Researcher: The target is protein GrpE from Chloroflexota, with this sequence: MEREHRERKPKAETEEVVDADSESPKRLLEEQTAKAEGYLNSWKRSQADFENYKKRAEQERQETSAYANATLVSSLLPVLDDLERALDTLDASVAGLTWIEGIKLVYRKLAATLESQGLRVIQSTGVTFDPKFHEAMMQVPGPEGKVVGELQKGYTLRDRVLRPAMVKVGNGEPAE

The starting minibinder is: MLEKLRRLYRKMPPEQRAEMRELYREVYERYKGSPEFEEKGPRMILNLYIYARMKLRERARAAQ

This is the structural model for those sequences.
Amino acid sequence: MEREHRERKPKAETEEVVDADSESPKRLLEEQTAKAEGYLNSWKRSQADFENYKKRAEQERQETSAYANATLVSSLLPVLDDLERALDTLDASVAGLTWIEGIKLVYRKLAATLESQGLRVIQSTGVTFDPKFHEAMMQVPGPEGKVVGELQKGYTLRDRVLRPAMVKVGNGEPAE
Amino acid sequence: MLEKLRRLYRKMPPEQRAEMRELYREVYERYKGSPEFEEKGPRMILNLYIYARMKLRERARAAQ
Repeated sequence: MEREHRERKPKAETEEVVDADSESPKRLLEEQTAKAEGYLNSWKRSQADFENYKKRAEQERQETSAYANATLVSSLLPVLDDLERALDTLDASVAGLTWIEGIKLVYRKLAATLESQGLRVIQSTGVTFDPKFHEAMMQVPGPEGKVVGELQKGYTLRDRVLRPAMVKVGNGEPAE
Repeated sequence: MLEKLRRLYRKMPPEQRAEMRELYREVYERYKGSPEFEEKGPRMILNLYIYARMKLRERARAAQ
């Protein structure tokens, strides 16, 4: 009765000459219409794939451009640190000299230039400690989980942390 | 410090444990790239401990 239906191919899969109406103008038109729709769908899929490729390539180009100078900017951070330290340690008796004000202006122009490239200072003192942006060097007396002091500025370049801020974090004990 | 971090981790609910594992991986990758990684291991643990303690205290207050 029911023989094993194994992989015996249906006659439709090995359709030789279509039915007795293979020369029918209506059947031929239907076959060409279906073929054309298949070509159109393939073309539409290729267009969608190309548009997706273009979108992804543009996104990658923007990311590459945005972070192309990340290494250079990172190498400049110690220079910023040293310049800030030099200005912060000036004796009050010389801090108002005209050439010192010139140096401060140069520092501000450098900082502004880097900020125009997307460099931002990480907020530290007074904020909640976040290991993604801060590196705690020690715990000290103060509100638990709060940054109570900054030992070194951290920076982001756009959305990337170039260097975490080095901080002191409160341990929950009253400050002395 | 590592033992203190382990104790806090065991107290965490499953969603916070998953958050801590993800944070550990993210911070580890940052420290692993440091030329002084082996000297920074204890600091990495300190940072995770501080964060874990903070999160558990936030949860305790919200439960009151």

Modeller: Every structure and every effect on binding described here is computed, not measured.

Researcher: What happens in the first trial, with E36D and N47G in the binder?

Modeller: Predicted affinity rises, and this design becomes the current lead. Binder position 36 lies in a loop, without a steady target contact in either form. N47, in helix 3, rests against the target's F129, E135 and A136 and hydrogen-bonds to the A136 backbone. Glycine gives up that bond and only grazes the surface, but the binder's L46 now packs on A136. Removing the side chain may let the helix settle closer, though the two substitutions are not tested separately.

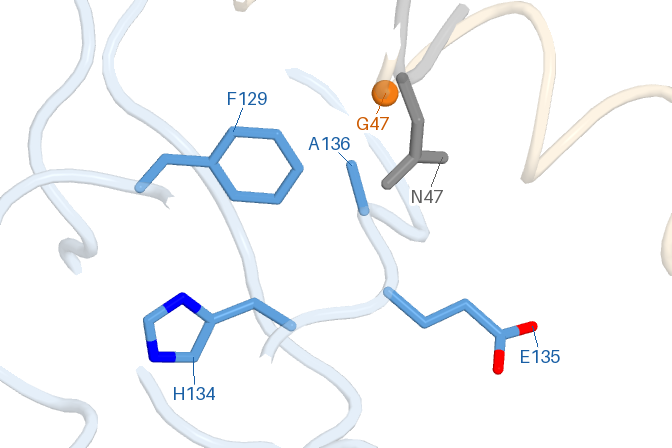
N47G beside target F129, H134, E135 and A136, with the old side chain gray, the new one orange and the target's residues blue. The close-ups each come from a single predicted structure, whose polar contacts are dashed; the text follows the consensus of the predictions, so the two can differ.

Researcher: How does that lead respond to L23R with R43Q?

Modeller: The predicted effect is negative. In helix 2, L23 touches the target's P131 and K132; arginine keeps P131 and forms a salt bridge with target D130. In helix 3, glutamine keeps R43's packing on target E135 and M137 but, being neutral, loses the salt bridge to E135. The binder's E26 also leaves K132. The new charge pair apparently does not repay these losses.

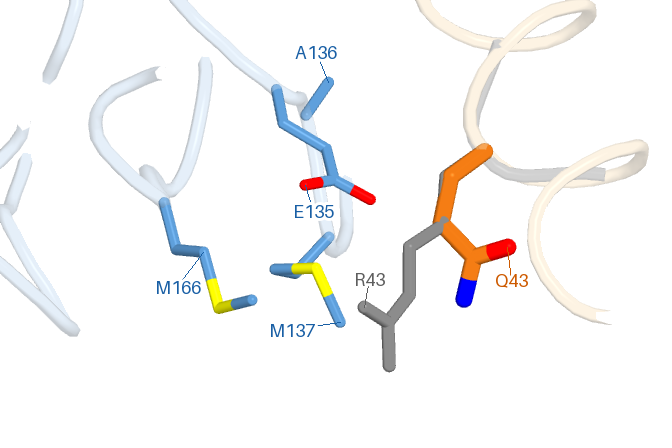
R43Q with target E135, A136, M137 and M166.

Researcher: And Y51L on its own?

Modeller: That brings a large predicted loss. Y51, in helix 3, lies against the target's P131, and with leucine there the binder cannot be placed with confidence. Aromatic rings often stack well on proline, so the flat face of tyrosine probably supplies a fit that a branched side chain cannot.

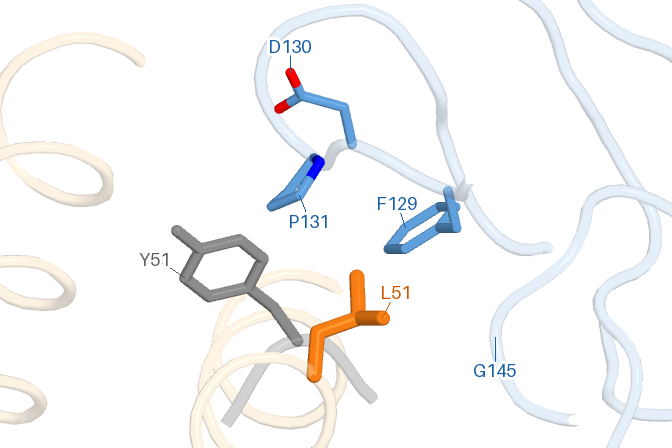
Y51L, laid onto the earlier design's pose, with target F129, D130, P131 and G145.

Researcher: What about its neighbour, with I50R?

Modeller: Predicted affinity falls sharply, and no reliable pose emerges. I50 packs against the target's F129, Q139 and V169, a largely hydrophobic patch. A long, charged arginine is likely to be a poor match there, since burying it means stripping water from its charge.

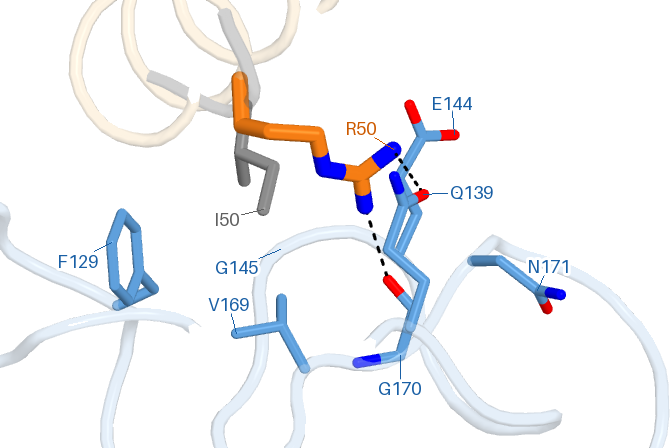
I50R with target F129, Q139, E144, G145, V169, G170 and N171.

Researcher: What does R57Q do, further along helix 3?

Modeller: Predicted affinity is essentially unchanged, and the current lead stays. R57 packs on the target's E144 and forms a salt bridge with it, whereas glutamine offers a hydrogen bond to the same residue. A neutral polar partner seems to be enough at this spot.

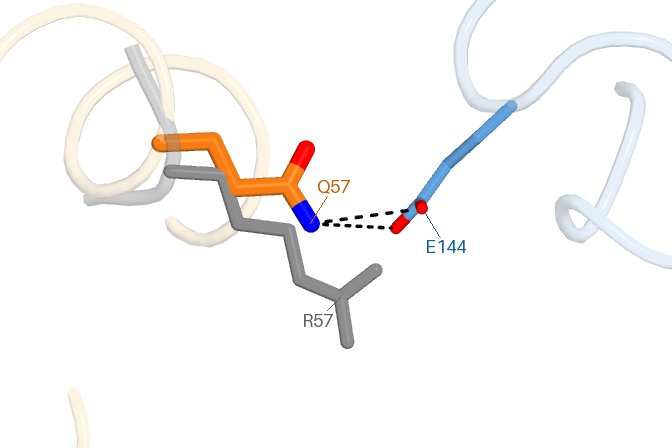
R57Q with target E144.

Researcher: How does the trial of Y31W with I50L turn out?

Modeller: The modelled interface deteriorates. In helix 2, tryptophan keeps Y31's contact with target E135 and also reaches P164. Leucine at 50 retains target Q139 and V169 but loses F129. The pose shifts, and the binder's R53 gains a hydrogen bond to Q139. Losing the F129 contact may be the cost, but either substitution could be responsible.

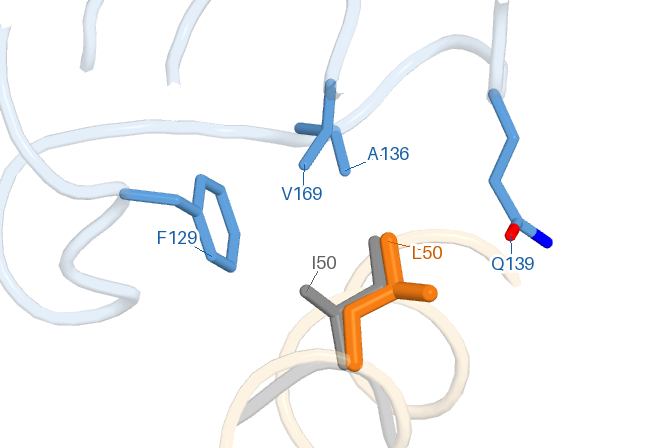
I50L with target F129, A136, Q139 and V169.

Researcher: And R30M together with M54L?

Modeller: This is a predicted gain, and the pair enters the current lead. R30, in helix 2, hydrogen-bonds to the target backbone at P131 and K132 and packs on V161 and P164. Methionine loses those bonds and lies against K132 and V161. In helix 3, leucine keeps M54's contact with target G145 but drops T128, and the binder's E26 loses its packing on K132. These contacts do not explain the gain. Removing a positive charge beside K132 could help, but neither substitution is isolated.

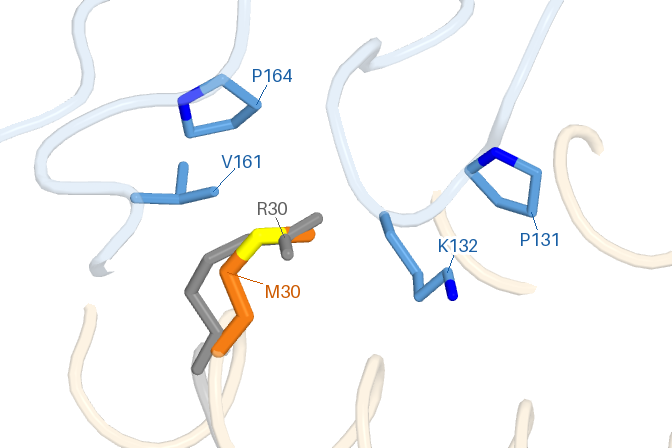
R30M with target P131, K132, V161 and P164.

Researcher: What does I50L do alone, on this new lead?

Modeller: Predicted affinity is far lower, and the binder has no dependable placement. Leucine is as large and as hydrophobic as isoleucine, but it branches one carbon further from the backbone. That suggests the patch formed by target F129, Q139 and V169 selects for shape as well. The loss is larger than in the earlier pair, although both the lead and the residue at binder position 31 differ.

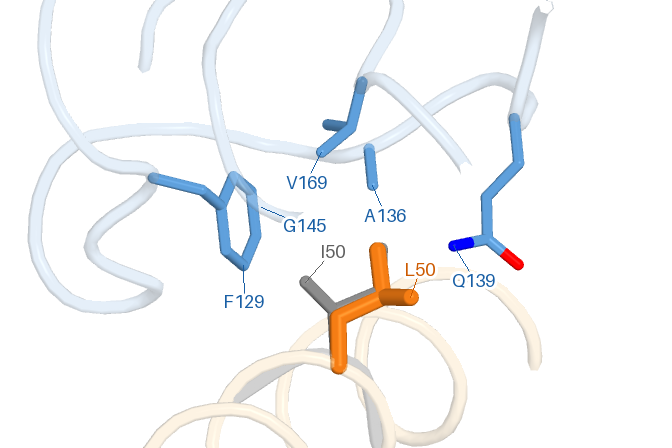
I50L, laid onto the earlier design's pose, with target F129, A136, Q139, G145 and V169.

Researcher: What comes of G41R?

Modeller: Predicted affinity is higher, so R41 is carried forward. Neither residue at this helix 3 position makes a steady contact with the target, which leaves the result unexplained by the interface. Arginine favors a helix much more than glycine does, so it may steady the binder's own fold.

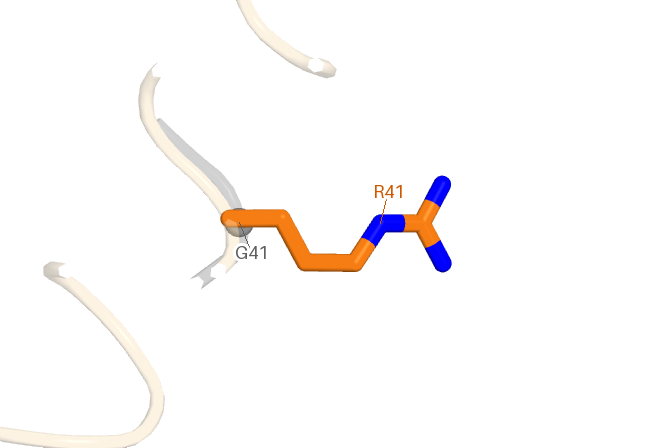
G41R, with no target residue close enough to be drawn.

Researcher: How do Y31W and L46R fare together?

Modeller: The predicted effect is strongly negative. L46 packs on the target's A136, M138 and Q139, while arginine only brushes A136 and M137. W31 leaves target E135 for V161 and P164 and hydrogen-bonds to the K132 backbone. The pose shifts: the binder's V27 and M30 find new contacts, but L23 loses K132, M30 loses P164 and R43 loses M137. The additions may simply reflect a binder displaced from a better fit.

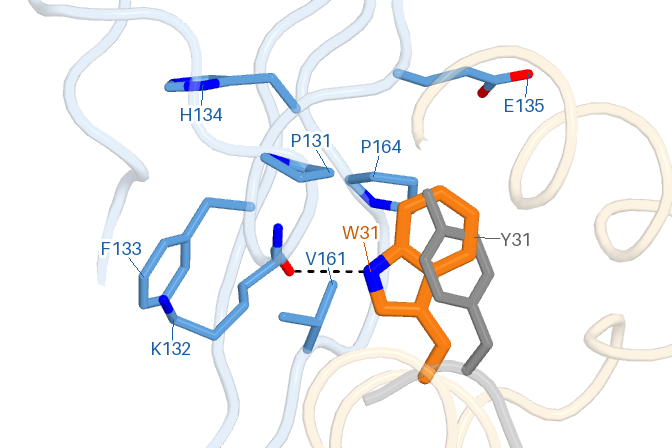
Y31W, with the old binder laid onto the new pose, near target P131, K132, F133, H134, E135, V161 and P164.

Researcher: What if that position takes a smaller residue, in Y31V?

Modeller: The predicted effect is about neutral, and the current lead keeps its tyrosine. Valine has no steady target contact, so the packing on E135 goes, as does the contact between binder M30 and target P164. Both appear to be dispensable here.

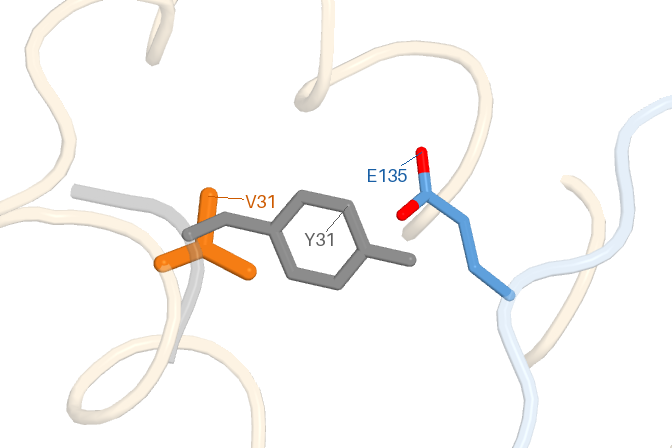
Y31V with target E135.

Researcher: What is the result of L46M with R57I?

Modeller: Predicted affinity drops steeply, with no trustworthy pose. In the lead, L46 sits against target A136, M138 and Q139, and R57 holds target E144 through packing, a salt bridge and a hydrogen bond to its backbone. Methionine is hydrophobic but more flexible than leucine, and isoleucine can make neither polar bond. Either change could account for the loss.

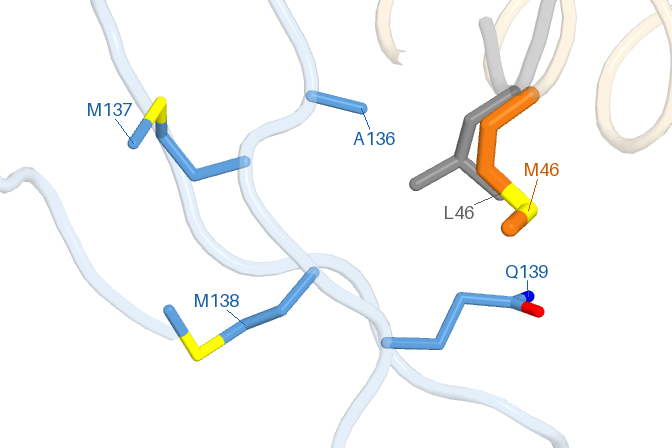
L46M, laid onto the earlier design's pose, with target A136, M137, M138 and Q139.

Researcher: And Y31N with L46H?

Modeller: The predicted loss is again large, and the binder's position becomes uncertain. Since valine can replace Y31 and give up target E135 at little cost, suspicion falls more on H46, which brings a polar ring to the surface that leucine covers. That is an inference, because asparagine could also be harmful.

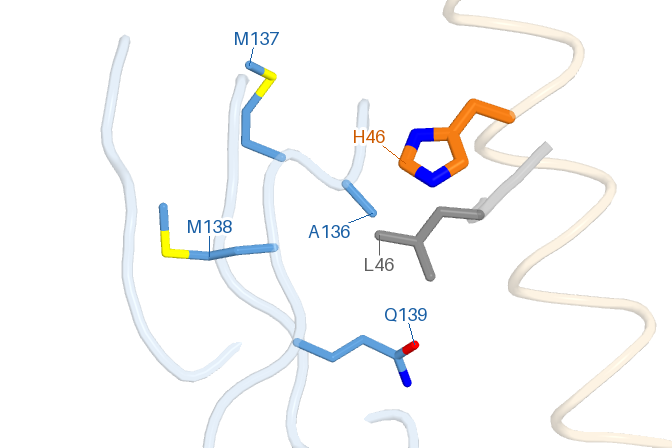
L46H with target A136, M137, M138 and Q139.

Researcher: How about Y31F with G47S?

Modeller: The modelled interface deteriorates severely. Phenylalanine still packs on target E135. Where glycine only skims the surface, serine presses on target F129 and hydrogen-bonds to the A136 backbone, much as the starting asparagine does. The contacts alone do not explain such a loss, but both trials at binder position 47 fit the idea that a side chain there obstructs close approach. F31 may also contribute.

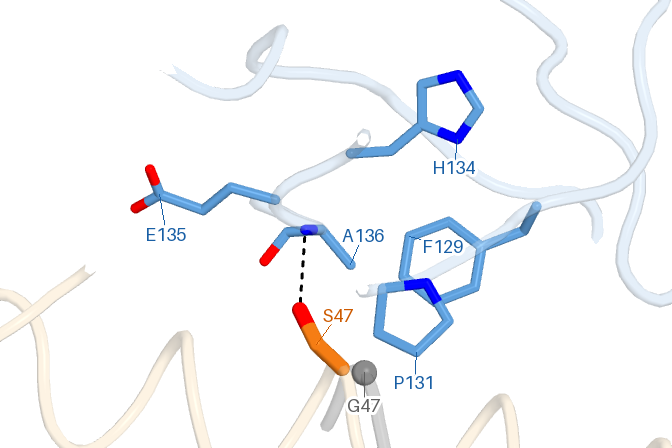
G47S with target F129, P131, H134, E135 and A136.

Researcher: What happens with E26F and R57Y?

Modeller: Predicted affinity is much lower, and the model cannot settle on a pose. In the current lead, E26 in helix 2 forms a salt bridge with target K132, and R57 forms one with target E144. The substitutions put bulky, uncharged rings at both sites, so lost charge pairing and crowding are both plausible causes.

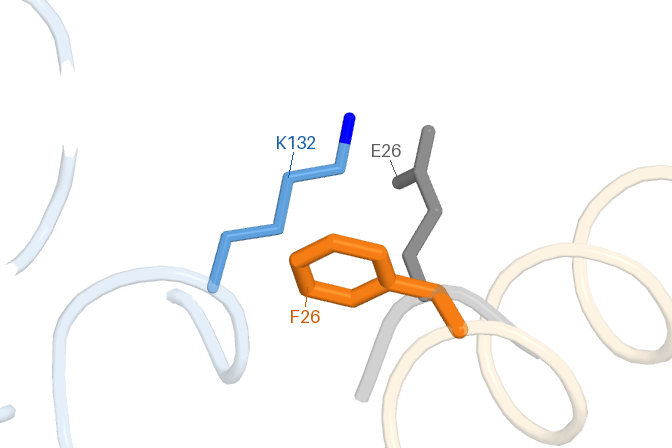
E26F, laid onto the earlier design's pose, with target K132.

Researcher: And the trial of Y51T with R57H?

Modeller: It gives a heavy predicted loss, again without a convincing placement. Threonine removes the ring that rests on target P131, and histidine is shorter than arginine and mostly uncharged, making it a less likely partner for target E144. The result agrees with Y51L, though it cannot be assigned to position 51 alone.

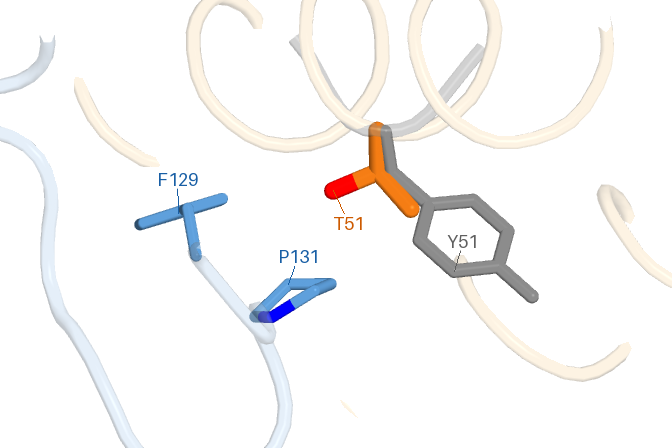
Y51T, laid onto the earlier design's pose, with target F129 and P131.

Researcher: What do V27W and L46K produce?

Modeller: Predicted affinity falls a long way, and the binder adopts a different pose. V27, in helix 2, packs on target P131, while the much larger tryptophan lies on K132 instead. Lysine at 46 hardly reaches target A136 and loses M138 and Q139. As with arginine, a charged residue seems unable to take over leucine's packing, although the added bulk at 27 could also move the binder.

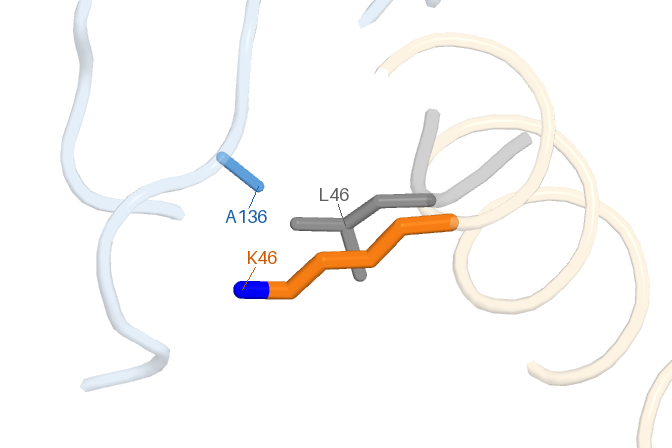
L46K, with the old binder laid onto the new pose, near target A136.

Researcher: How does E26I with K40Y compare with the current lead?

Modeller: Predicted affinity is lower. Isoleucine packs on target K132 but gives up E26's salt bridge. K40, in helix 3, only grazes target E135, whereas tyrosine packs against it, and binder M30 loses target P164. Trading charged residues for extra packing does not seem to pay beside these charged target residues.

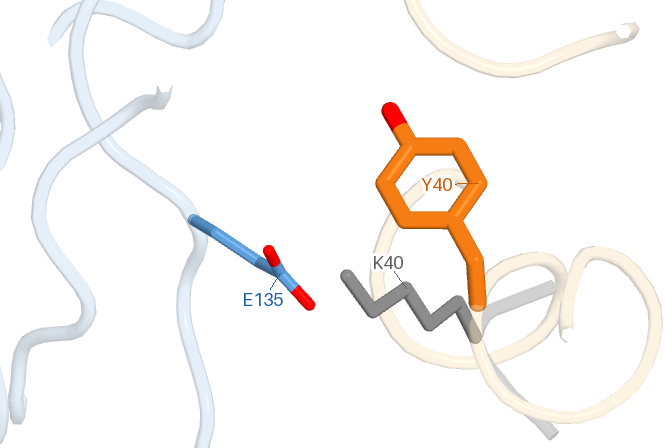
K40Y with target E135.

Researcher: Which design is best overall?

Modeller: It is the one carrying R30M, E36D, G41R, N47G and M54L. Its predicted affinity is far higher than that of the starting design, and its interface is modelled with confidence. Its sequence is: MLEKLRRLYRKMPPEQRAEMRELYREVYEMYKGSPDFEEKRPRMILGLYIYARLKLRERARAAQ

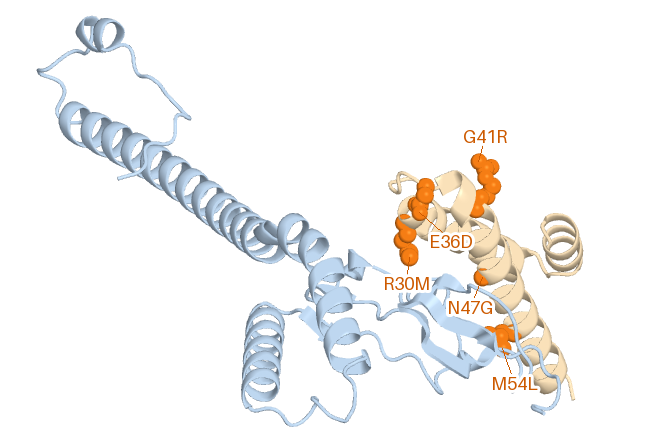
The whole final complex, with the target pale blue, the binder pale orange and the side chains that differ from the start as orange spheres.

Researcher: What does this target want from a binder?

Modeller: The predictions favor a closely fitted hydrophobic centre on binder helix 3. The clearest evidence is for isoleucine at 50, against target F129, Q139 and V169, and tyrosine at 51, against P131. Paired trials also support leucine at 46, on target A136, M138 and Q139, and glycine at 47. In the best design, binder L23, V27 and M30 cover the target surface at P131, K132 and P164, and L54 rests on G145.

Around that centre, the predictions favor complementary charges: binder E26 with target K132, R43 with E135, and R53 and R57 with E144, although glutamine serves about as well at 57. Binder position 31 tolerates valine, and arginine is preferred to glycine at 41, away from the contacts. The changes to avoid are reshaping 50 or 51 and, on the weaker evidence of pairs, replacing L46, adding a side chain at 47, or exchanging the charged edge residues for hydrophobic or aromatic ones.